The target is a RICIN domain-containing protein from Archangium violaceum, and its sequence may represent a single domain: MKRSILSLLGALPLYLLAPSLAEARVIQNSSSTDFCIGVDQASTDEHARLKQFRCDGKPNQQWSAKRVKQNALNFINKKSELCMGVEDARTDAGAPIRQYECDGSENQKWMFAACPSGARCMMNKKSELCVATERPGHDAALIQAPCNAGPVWTGH

The starting design is a 66-residue minibinder: MIYVILPDGTVVELPPEEEFWIEYIVMKILAEYLGLDDDDDDLDDKYRFDYERDENGNLIVRVRPR

Co-folded model of the target and the binder:
């Protein structure tokens, strides 16, 4: 008796939508679309530095966006399962961006700010500074900087 | 497209690029609709978001009371 299978098929679209919204994606530099955020040497270690690399779609360049308290985002690396955060919870420009165990701290909370480039700049909740690069190009390290100077980032 | 349907039936249209962080954006829309700050954690206790795709591939987000 296999009539129950047809009933289950009618509900599948709703459940598929929920998992798809949690799927990890690359975070691409909109000003220089060849580059994506990844972890130095594809490390799974806490404190490993975040950089931009030529996009290759591999797990160290994939991130989940998880909404957390105070309507902010954690960005969680697919390979390491660690959160994007600012070194030592610094609030100064130039502070490095690294991965850390996800602990709910404000330096691991990200929001979007309106910025002169128009779109959504990734702003750190603690410092109110945005994700930027030390320099253009492949292997450039990520830092926080005033939101008026940095690139815009998009999820793909 | 993304269509956010508020409790009163109001529809807000968003470009597909917002899907990556859709829960964040929908909460901001809900807070504005209610005249509240979006960091009000009580909103998570009072509302749920229901997601579906229509036949054209659009993401439909329905904001409903719990």
């Amino acid at each position: 008796m296999k009539r129950s299978i047809l009933s289950l098929l009618g509900a599948l679209p709703l459940y598929l939508l929920a998992p798809s919204l949690a799927e990890a994606r690359v975070i691409q530099n909109s000003s220089s679309t060849d580059f994506c955020i990844g972890v130095d040497q594809a490390s799974t270690d806490e404190h490993a530095r975040l950089k931009q690399f030529r996009c290759d779609g591999k797990p160290n360049q994939q991130w989940s966006a998880k909404r957390v308290k105070q309507n902010a985002l954690n960005f969680i690396n697919k390979k390491s399962e660690l959160c994007m955060g600012v070194e030592d919870a610094r609030t100064d420009a130039g502070a490095p961006i690294r991965q850390y165990e996800c602990d709910g701290s404000e330096n691991q909370k990200w929001m979007f700010a309106a910025c002169p480039s128009g779109a959504r700049c990734m702003m750190n909740k603690k410092s109110e500074l945005c994700v930027a690069t030390e320099r253009p190009g492949h292997d450039a390290a990520l830092i926080q900087a005033p939101c008026n100077a940095g690139p815009v980032w998009t999820g793909h | 497209m993304i269509y956010v349907i508020l409790p009163d039936g109001t529809v807000v249209e968003l470009p597909p690029e917002e899907e990556f962080w859709i829960e964040y954006i929908v909460m901001k829309i809900l807070a504005e609709y209610l005249g509240l700050d979006d960091d009000d954690d009580d909103l998570d206790d009072k509302y749920r978001f229901d997601y579906e795709r229509d036949e054209n591939g659009n993401l439909i987000v329905r904001v409903r009371p719990r």

The site lies mainly on the target's strands, which present nonpolar side chains such as Ile27, Leu73, Phe75 and Phe112 alongside the basic Arg25 and Arg67. Target Asn71, loop residues Gln70, Arg120 and Lys125, and helical Leu21 also belong to it. The binder meets this surface chiefly through its first two helices and an acidic stretch from Asp38 to Asp44. All structures, and all gains, losses or ties in binding, come from computation rather than measurement. Each candidate is built on and compared with the current lead, initially the starting design.

## Candidate 1

With Glu23Trp, Asp44Trp and Arg53Ile together, predicted affinity falls sharply. In the lead, binder Glu23 rests against target Arg67, Asp44 forms a salt bridge with that arginine, and Arg53 touches target Leu17. The candidate has no reliable pose. Replacing two acids near Arg67 with bulky rings is a plausible cause, but the changes cannot be separated.

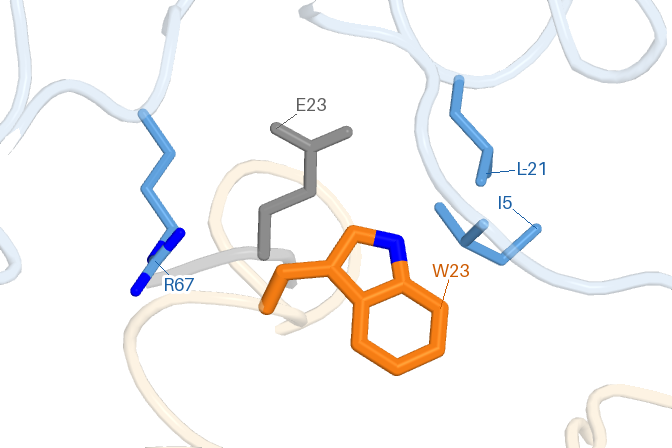
Glu23Trp with target Ile5, Leu21 and Arg67, showing the old side chain in gray, the new one in orange and target residues in blue. The close-ups each come from a single predicted structure, whose polar contacts are dashed; the description keeps to bonds found in a majority of the models.

## Candidate 2

Trp21Ala is predicted to bind better and becomes the current lead. The tryptophan, in the binder's loop between its first two helices, contacts target Leu73, Phe112 and Thr154; alanine keeps the first two. The binder shifts, and its Phe20 now reaches target Phe112. The large ring may have prevented a better seating of its neighbor.

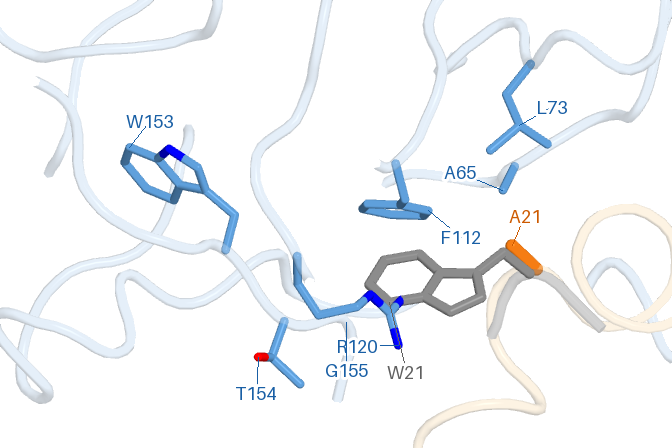
Trp21Ala with target Leu73, Phe112 and Thr154.

## Candidate 3

Glu23Tyr gives a much poorer predicted binder. The glutamate, on the binder's second helix, lies against target Arg67, and with tyrosine no dependable pose emerges. This single change suggests that an aromatic ring is a poor substitute for a flexible acid beside the arginine.

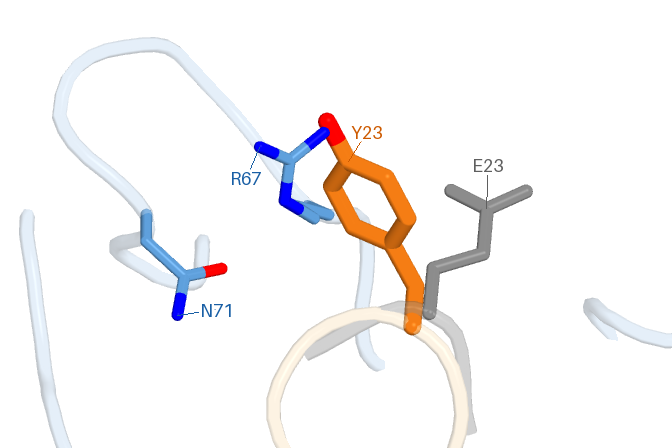
Glu23Tyr laid onto the earlier design's pose, with target Arg67 and Asn71.

## Candidate 4

Computed binding goes down with Lys28Ala, Asp38His and Asp39Asn. Binder Asp38 hydrogen-bonds to target Asn71, whereas histidine only grazes Gln70 and Asn71. Binder position 39 stays against target Gln70, and position 28 remains marginal. The pose also shifts, separating binder Phe20 from target Phe112, but no one change can be blamed.

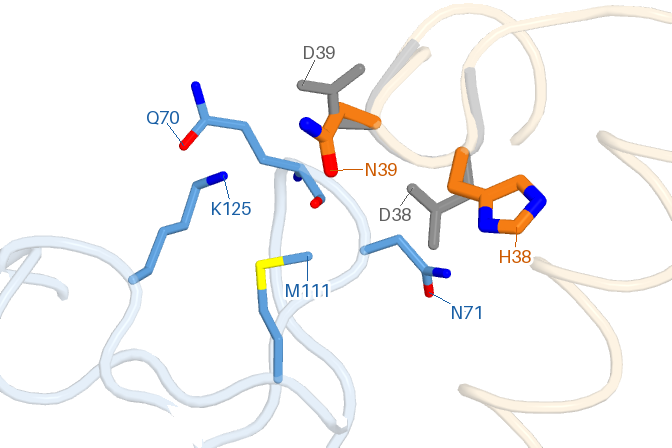
Asp39Asn and Asp38His with target Gln70, Asn71 and Lys125.

## Candidate 5

Combining Glu18Tyr, Phe20Val and Tyr24Leu makes predicted affinity far lower, and the binder cannot be placed with confidence. In the lead, Glu18 pairs with target Arg120, and Phe20 nestles among target Arg25, Ile27, Trp63, Ser64, Ala65, Phe75, Phe112 and Gly155. Binder Tyr24 lies against target Leu73, Met111 and Phe112, with hydrogen bonds to Asn71 and the Phe112 backbone. Losing both central rings probably removes much of the interface, although neither is tested alone here.

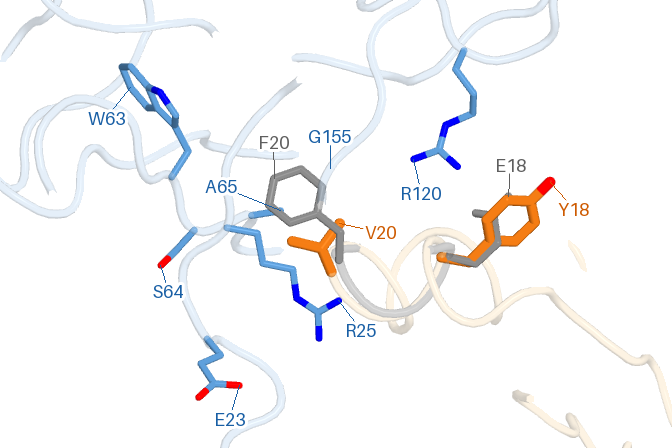
Phe20Val and Glu18Tyr laid onto the earlier design's pose, with target Arg25, Trp63, Ala65 and Arg120.

## Candidate 6

Leu59Ile leaves predicted affinity about the same, and the lead stays. The leucine, on the binder's fourth strand, touches target Leu21, while isoleucine makes no lasting contact in a shifted pose. This peripheral contact appears to contribute little.

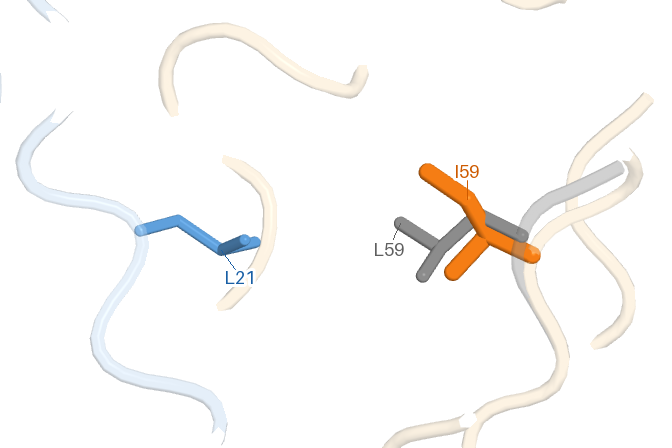
Leu59Ile with target Leu21.

## Candidate 7

A candidate carrying Glu19Asp, Met27Ile and Asp41Tyr is predicted to bind far worse. Binder Asp19 retains the salt bridge to target Arg25 with less packing, and binder Ile27 still meets target Arg67 and Asn71. Tyr41 trades the aspartate's hydrogen bond to the target Gln70 backbone for one with Asn71. As the pose moves, binder Tyr24 and Asp38 lose their bonds to Asn71, a disruption that may account for the drop.

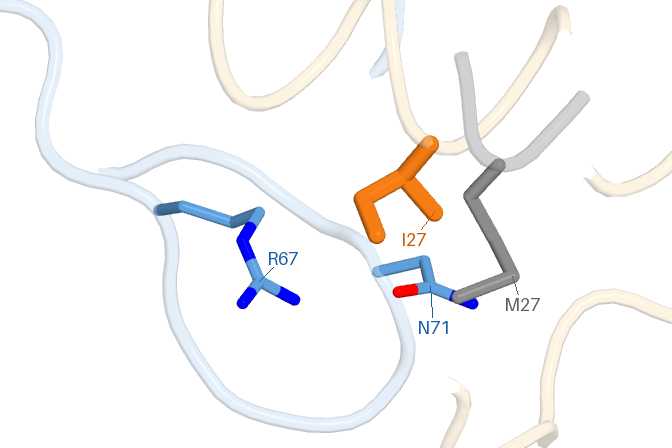
Met27Ile with target Arg67 and Asn71.

## Candidate 8

With Phe20Trp, computed binding is essentially unchanged, so the change is not kept. The larger ring on the binder's first helix retains most of the phenylalanine's contacts and adds a hydrogen bond to the target Trp63 backbone. In the shifted pose, binder Glu19 loses its salt bridge to target Arg25, while Glu17 gains a backbone hydrogen bond there. Gains and losses seem to cancel.

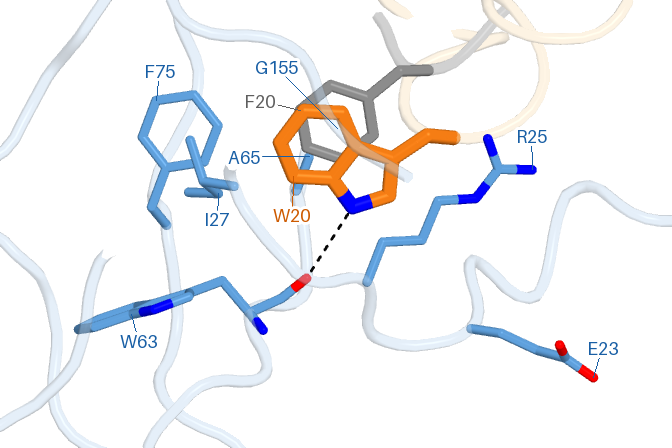
Phe20Trp with target Arg25, Ile27, Trp63 and Phe75.

## Candidate 9

Predicted affinity drops steeply with Ile22Val, Asp38Thr and Asp41Asn. Binder position 22 only brushes target Leu21 either way. Thr38 lacks the hydrogen bond to target Asn71, Asn41 loses the one to the Gln70 backbone, and binder Asp39 leaves Gln70 as the pose shifts. The acidic stretch appears to lose its hold, though the individual contributions are unresolved.

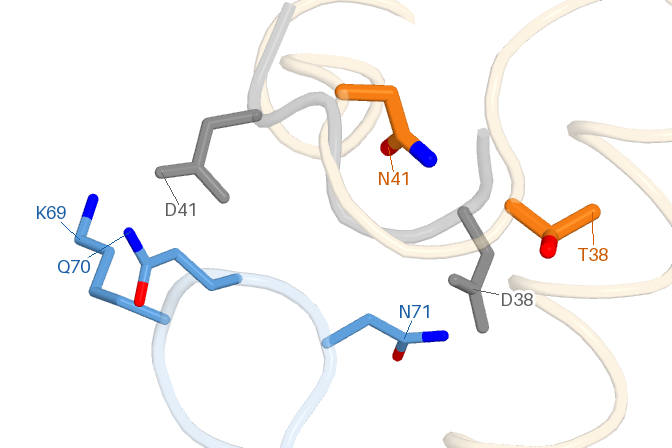
Asp38Thr and Asp41Asn with target Lys69, Gln70 and Asn71.

## Candidate 10

Phe20Tyr, Met27Gln and Asp39Asn together yield a poorer predicted binder. Binder Gln27 and Asn39 gain hydrogen bonds to the backbones of target Ala72 and Gln70, respectively. However, the binder moves, Tyr20 leaves the phenylalanine's pocket for target Phe112, Arg120, Val152 and Thr154, and binder Glu19 loses target Arg25. The new polar contacts apparently do not make up for the vacated pocket.

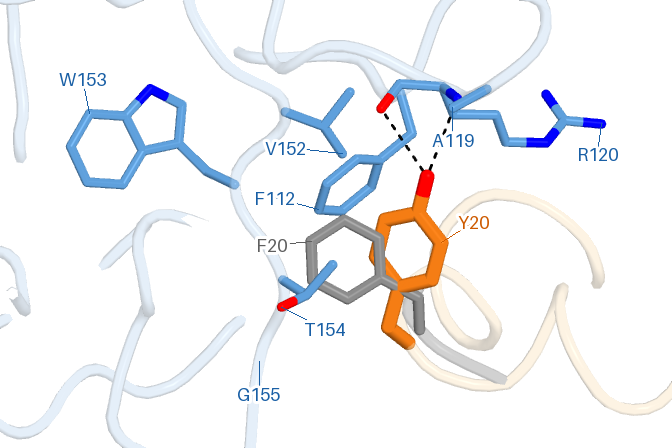
Phe20Tyr with the old binder laid onto the new pose, beside target Phe112, Arg120, Val152 and Thr154.

## Candidate 11

Predicted affinity rises with Ile25Phe, which is carried into the current lead. The isoleucine on the binder's second helix makes no consistent target contact, whereas phenylalanine reaches target Phe112 and Arg120. The longer, flat side chain probably extends the nonpolar interface, and it does so without costing other contacts.

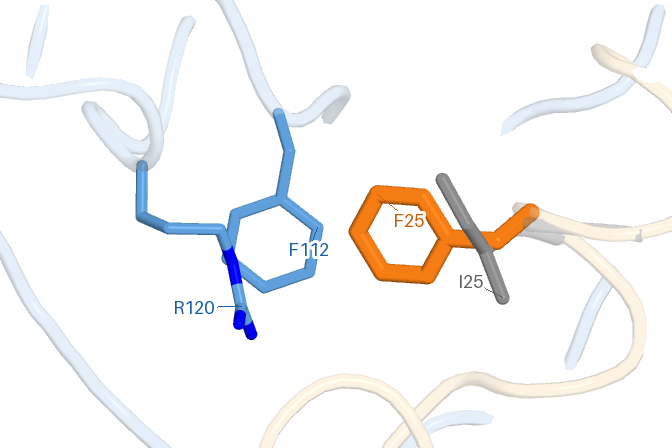
Ile25Phe with target Phe112 and Arg120.

## Candidate 12

Phe20Tyr on its own is predicted to bind worse. The tyrosine keeps target Arg25, Ala65 and Gly155 but loses Ile27, Trp63, Ser64, Phe75 and Phe112. Its hydroxyl likely fits poorly in this largely nonpolar pocket, consistent with the ring's departure in candidate 10.

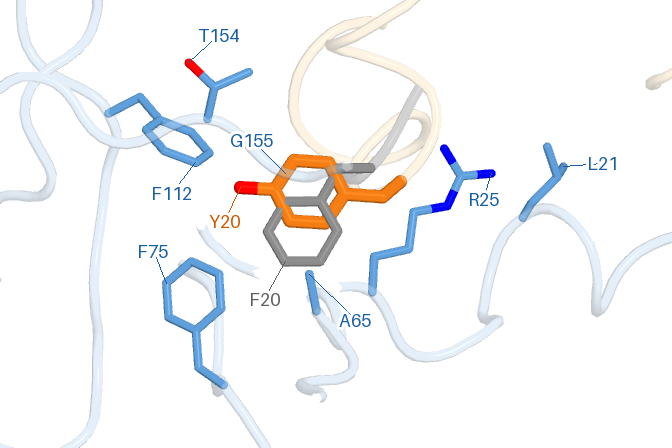
Phe20Tyr with target Arg25, Ala65, Phe75 and Gly155.

## Candidate 13

Asp38Gln has no appreciable effect on computed binding and is not adopted. In the binder's loop, the aspartate's hydrogen bond and packing with target Asn71 give way to a hydrogen bond with that residue's backbone. Position 38 thus seems not to need a negative charge.

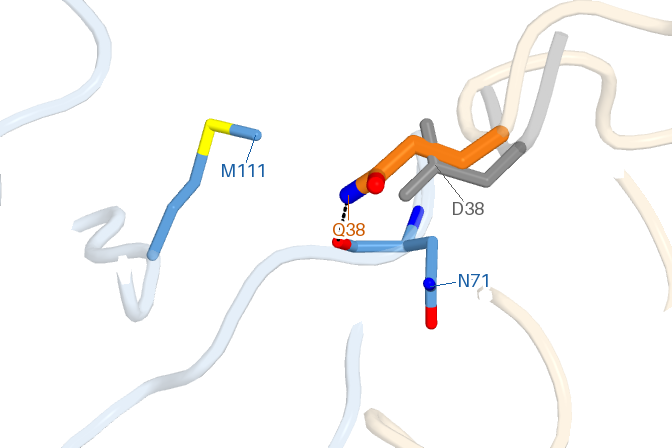
Asp38Gln with target Asn71 and Met111.

## Candidate 14

With Glu23Pro, computed binding goes down a long way. Proline still touches target Arg67 and adds Ala65, but the pose shifts: binder Phe20 loses target Trp63 and Ala65, and binder Ala21 loses target Leu73. Proline may distort the second helix, and like the aromatic replacements it removes the acid beside Arg67.

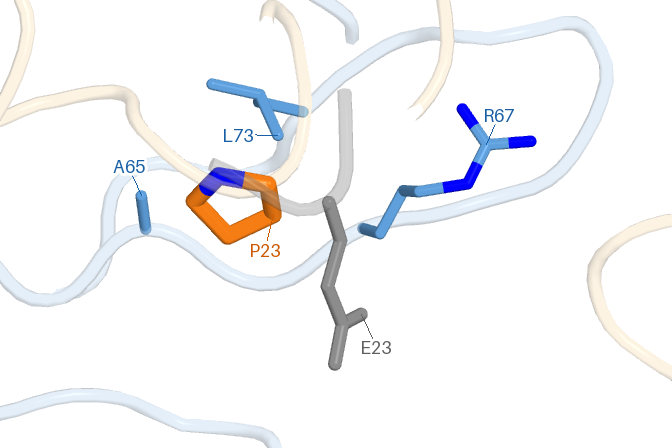
Glu23Pro with target Ala65, Arg67 and Leu73.

## Candidate 15

Met27Tyr, Asp38Pro and Asp40Asn produce a better predicted binder, and all three enter the current lead. Binder Met27 touches only target Asn71 in the preceding lead, while tyrosine spans Arg67 and Asn71. Pro38 gives up the hydrogen bond to Asn71, position 40 makes no stable contact before or after, and binder Asp39 gains a salt bridge to target Lys125. Broader ring packing or a reshaped loop could be responsible. The Asp38 hydrogen bond is evidently dispensable in this setting.

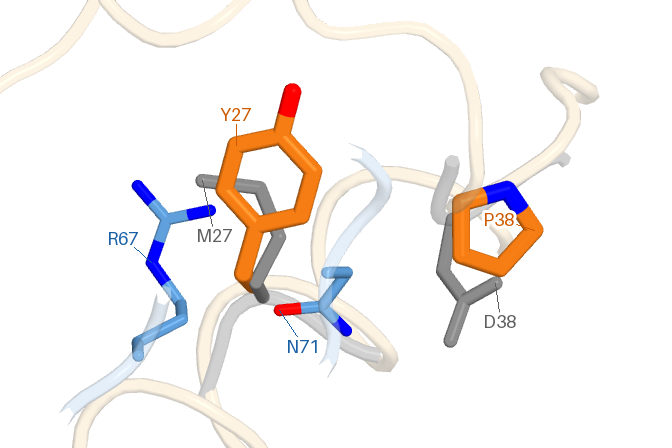
Met27Tyr and Asp38Pro with target Arg67 and Asn71.

## Candidate 16

Predicted affinity is lower with Glu19Trp. The glutamate on the binder's first helix touches target Leu21 and forms a salt bridge with Arg25; tryptophan contacts only target Pro19. Binder Leu59 also loses target Leu21. One nonpolar contact seems a poor exchange for the charge pair.

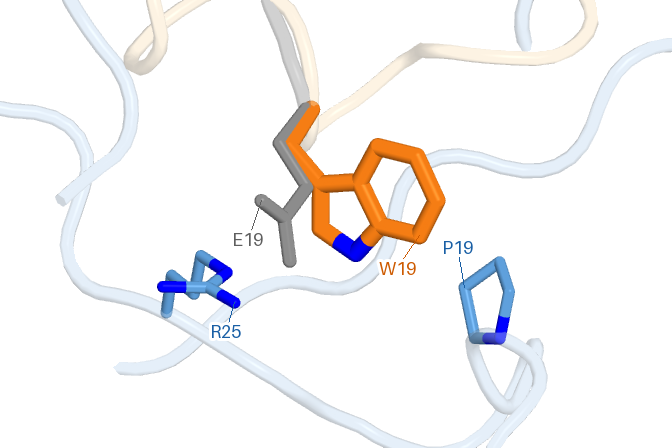
Glu19Trp with the old binder laid onto the new pose, beside target Pro19 and Arg25.

## Candidate 17

Phe20Trp, now made on the newer lead, is predicted to bind worse. Tryptophan again bonds to the target Trp63 backbone, and binder Glu19 again loses target Arg25. This time binder Glu17 gains no offsetting bond, and binder Lys28 comes close to the like-charged target Arg120. These differences may explain why a previously neutral change now carries a cost.

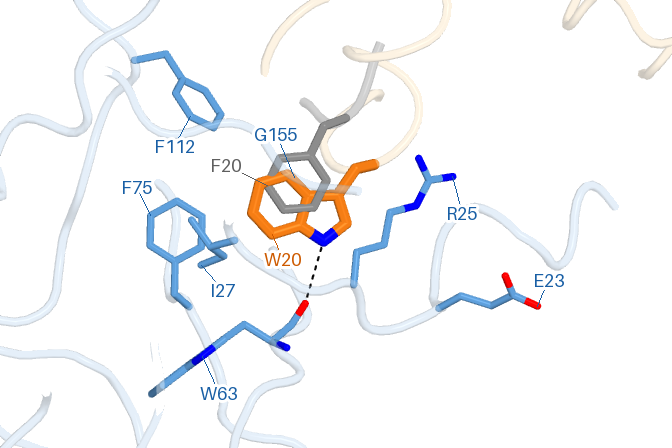
Phe20Trp with target Arg25, Ile27, Trp63 and Phe112.

## Candidate 18

Computed binding holds about level with Glu18Tyr, and the lead is retained. Tyrosine on the binder's first helix lies against target Arg120 as glutamate does, but without the salt bridge. That charge pair appears replaceable, which points to the other two changes as the likelier problem in candidate 5.

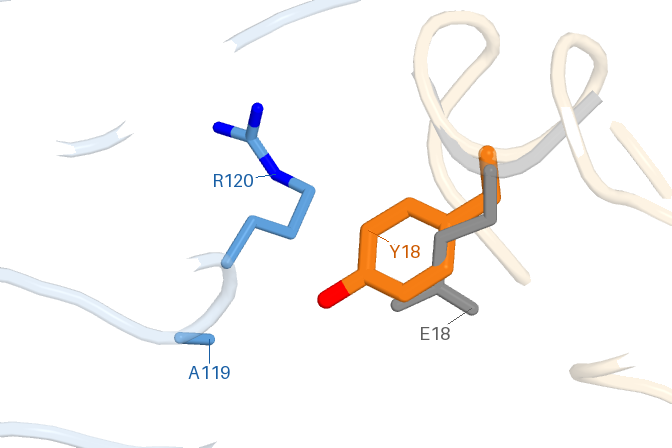
Glu18Tyr with target Ala119 and Arg120.

## Candidate 19

Predicted affinity falls with Glu19Leu. Leucine stays against target Arg25 but cannot form the salt bridge and loses target Leu21; binder Asp39 also loses target Gln70. Together with the tryptophan result, this suggests that nonpolar packing cannot stand in for the acid.

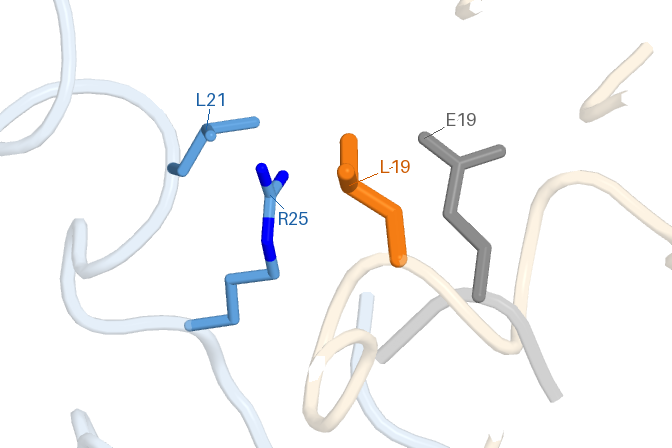
Glu19Leu with target Leu21 and Arg25.

## The final design

The best design overall is candidate 15, carrying Trp21Ala, Ile25Phe, Met27Tyr, Asp38Pro and Asp40Asn: MIYVILPDGTVVELPPEEEFAIEYFVYKILAEYLGLDPDNDDLDDKYRFDYERDENGNLIVRVRPR

It is predicted to bind far better than the starting design, and its interface is modelled with confidence.

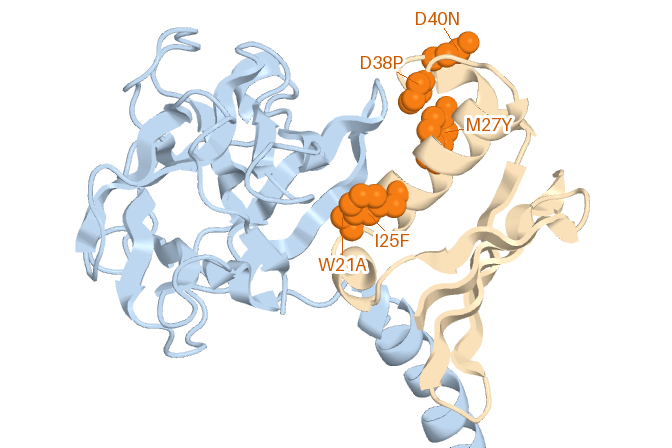
The whole final complex, with the target in pale blue, the binder in pale orange and side chains that differ from the start as orange spheres.

## What the predictions favor

The predictions favor an aromatic core on the binder. Phe20 fills the pocket lined by target Ile27, Trp63 and Phe75, where tyrosine does worse and tryptophan at best ties. Tyr24 links target Asn71 and Phe112, although it is never changed alone. A small residue at binder position 21 and phenylalanine at 25 both improve predicted binding around target Phe112. Tyr27 across target Arg67 and Asn71 is supported only as part of a combination.

Around this core, the predictions favor acids facing the target's basic residues: binder Glu19 at Arg25 and Glu23 at Arg67. Binder Asp39, Asp41 and Asp44 contact target Lys125, Gln70 and Arg67, respectively, and candidates that replace them all have lower predicted affinity, though always with other changes present. Binder positions 18, 38 and 59 tolerate the single substitutions tried. The changes to avoid are nonpolar residues at 19, aromatics or proline at 23, a bulky ring at 21, and anything that pulls Phe20 from its pocket.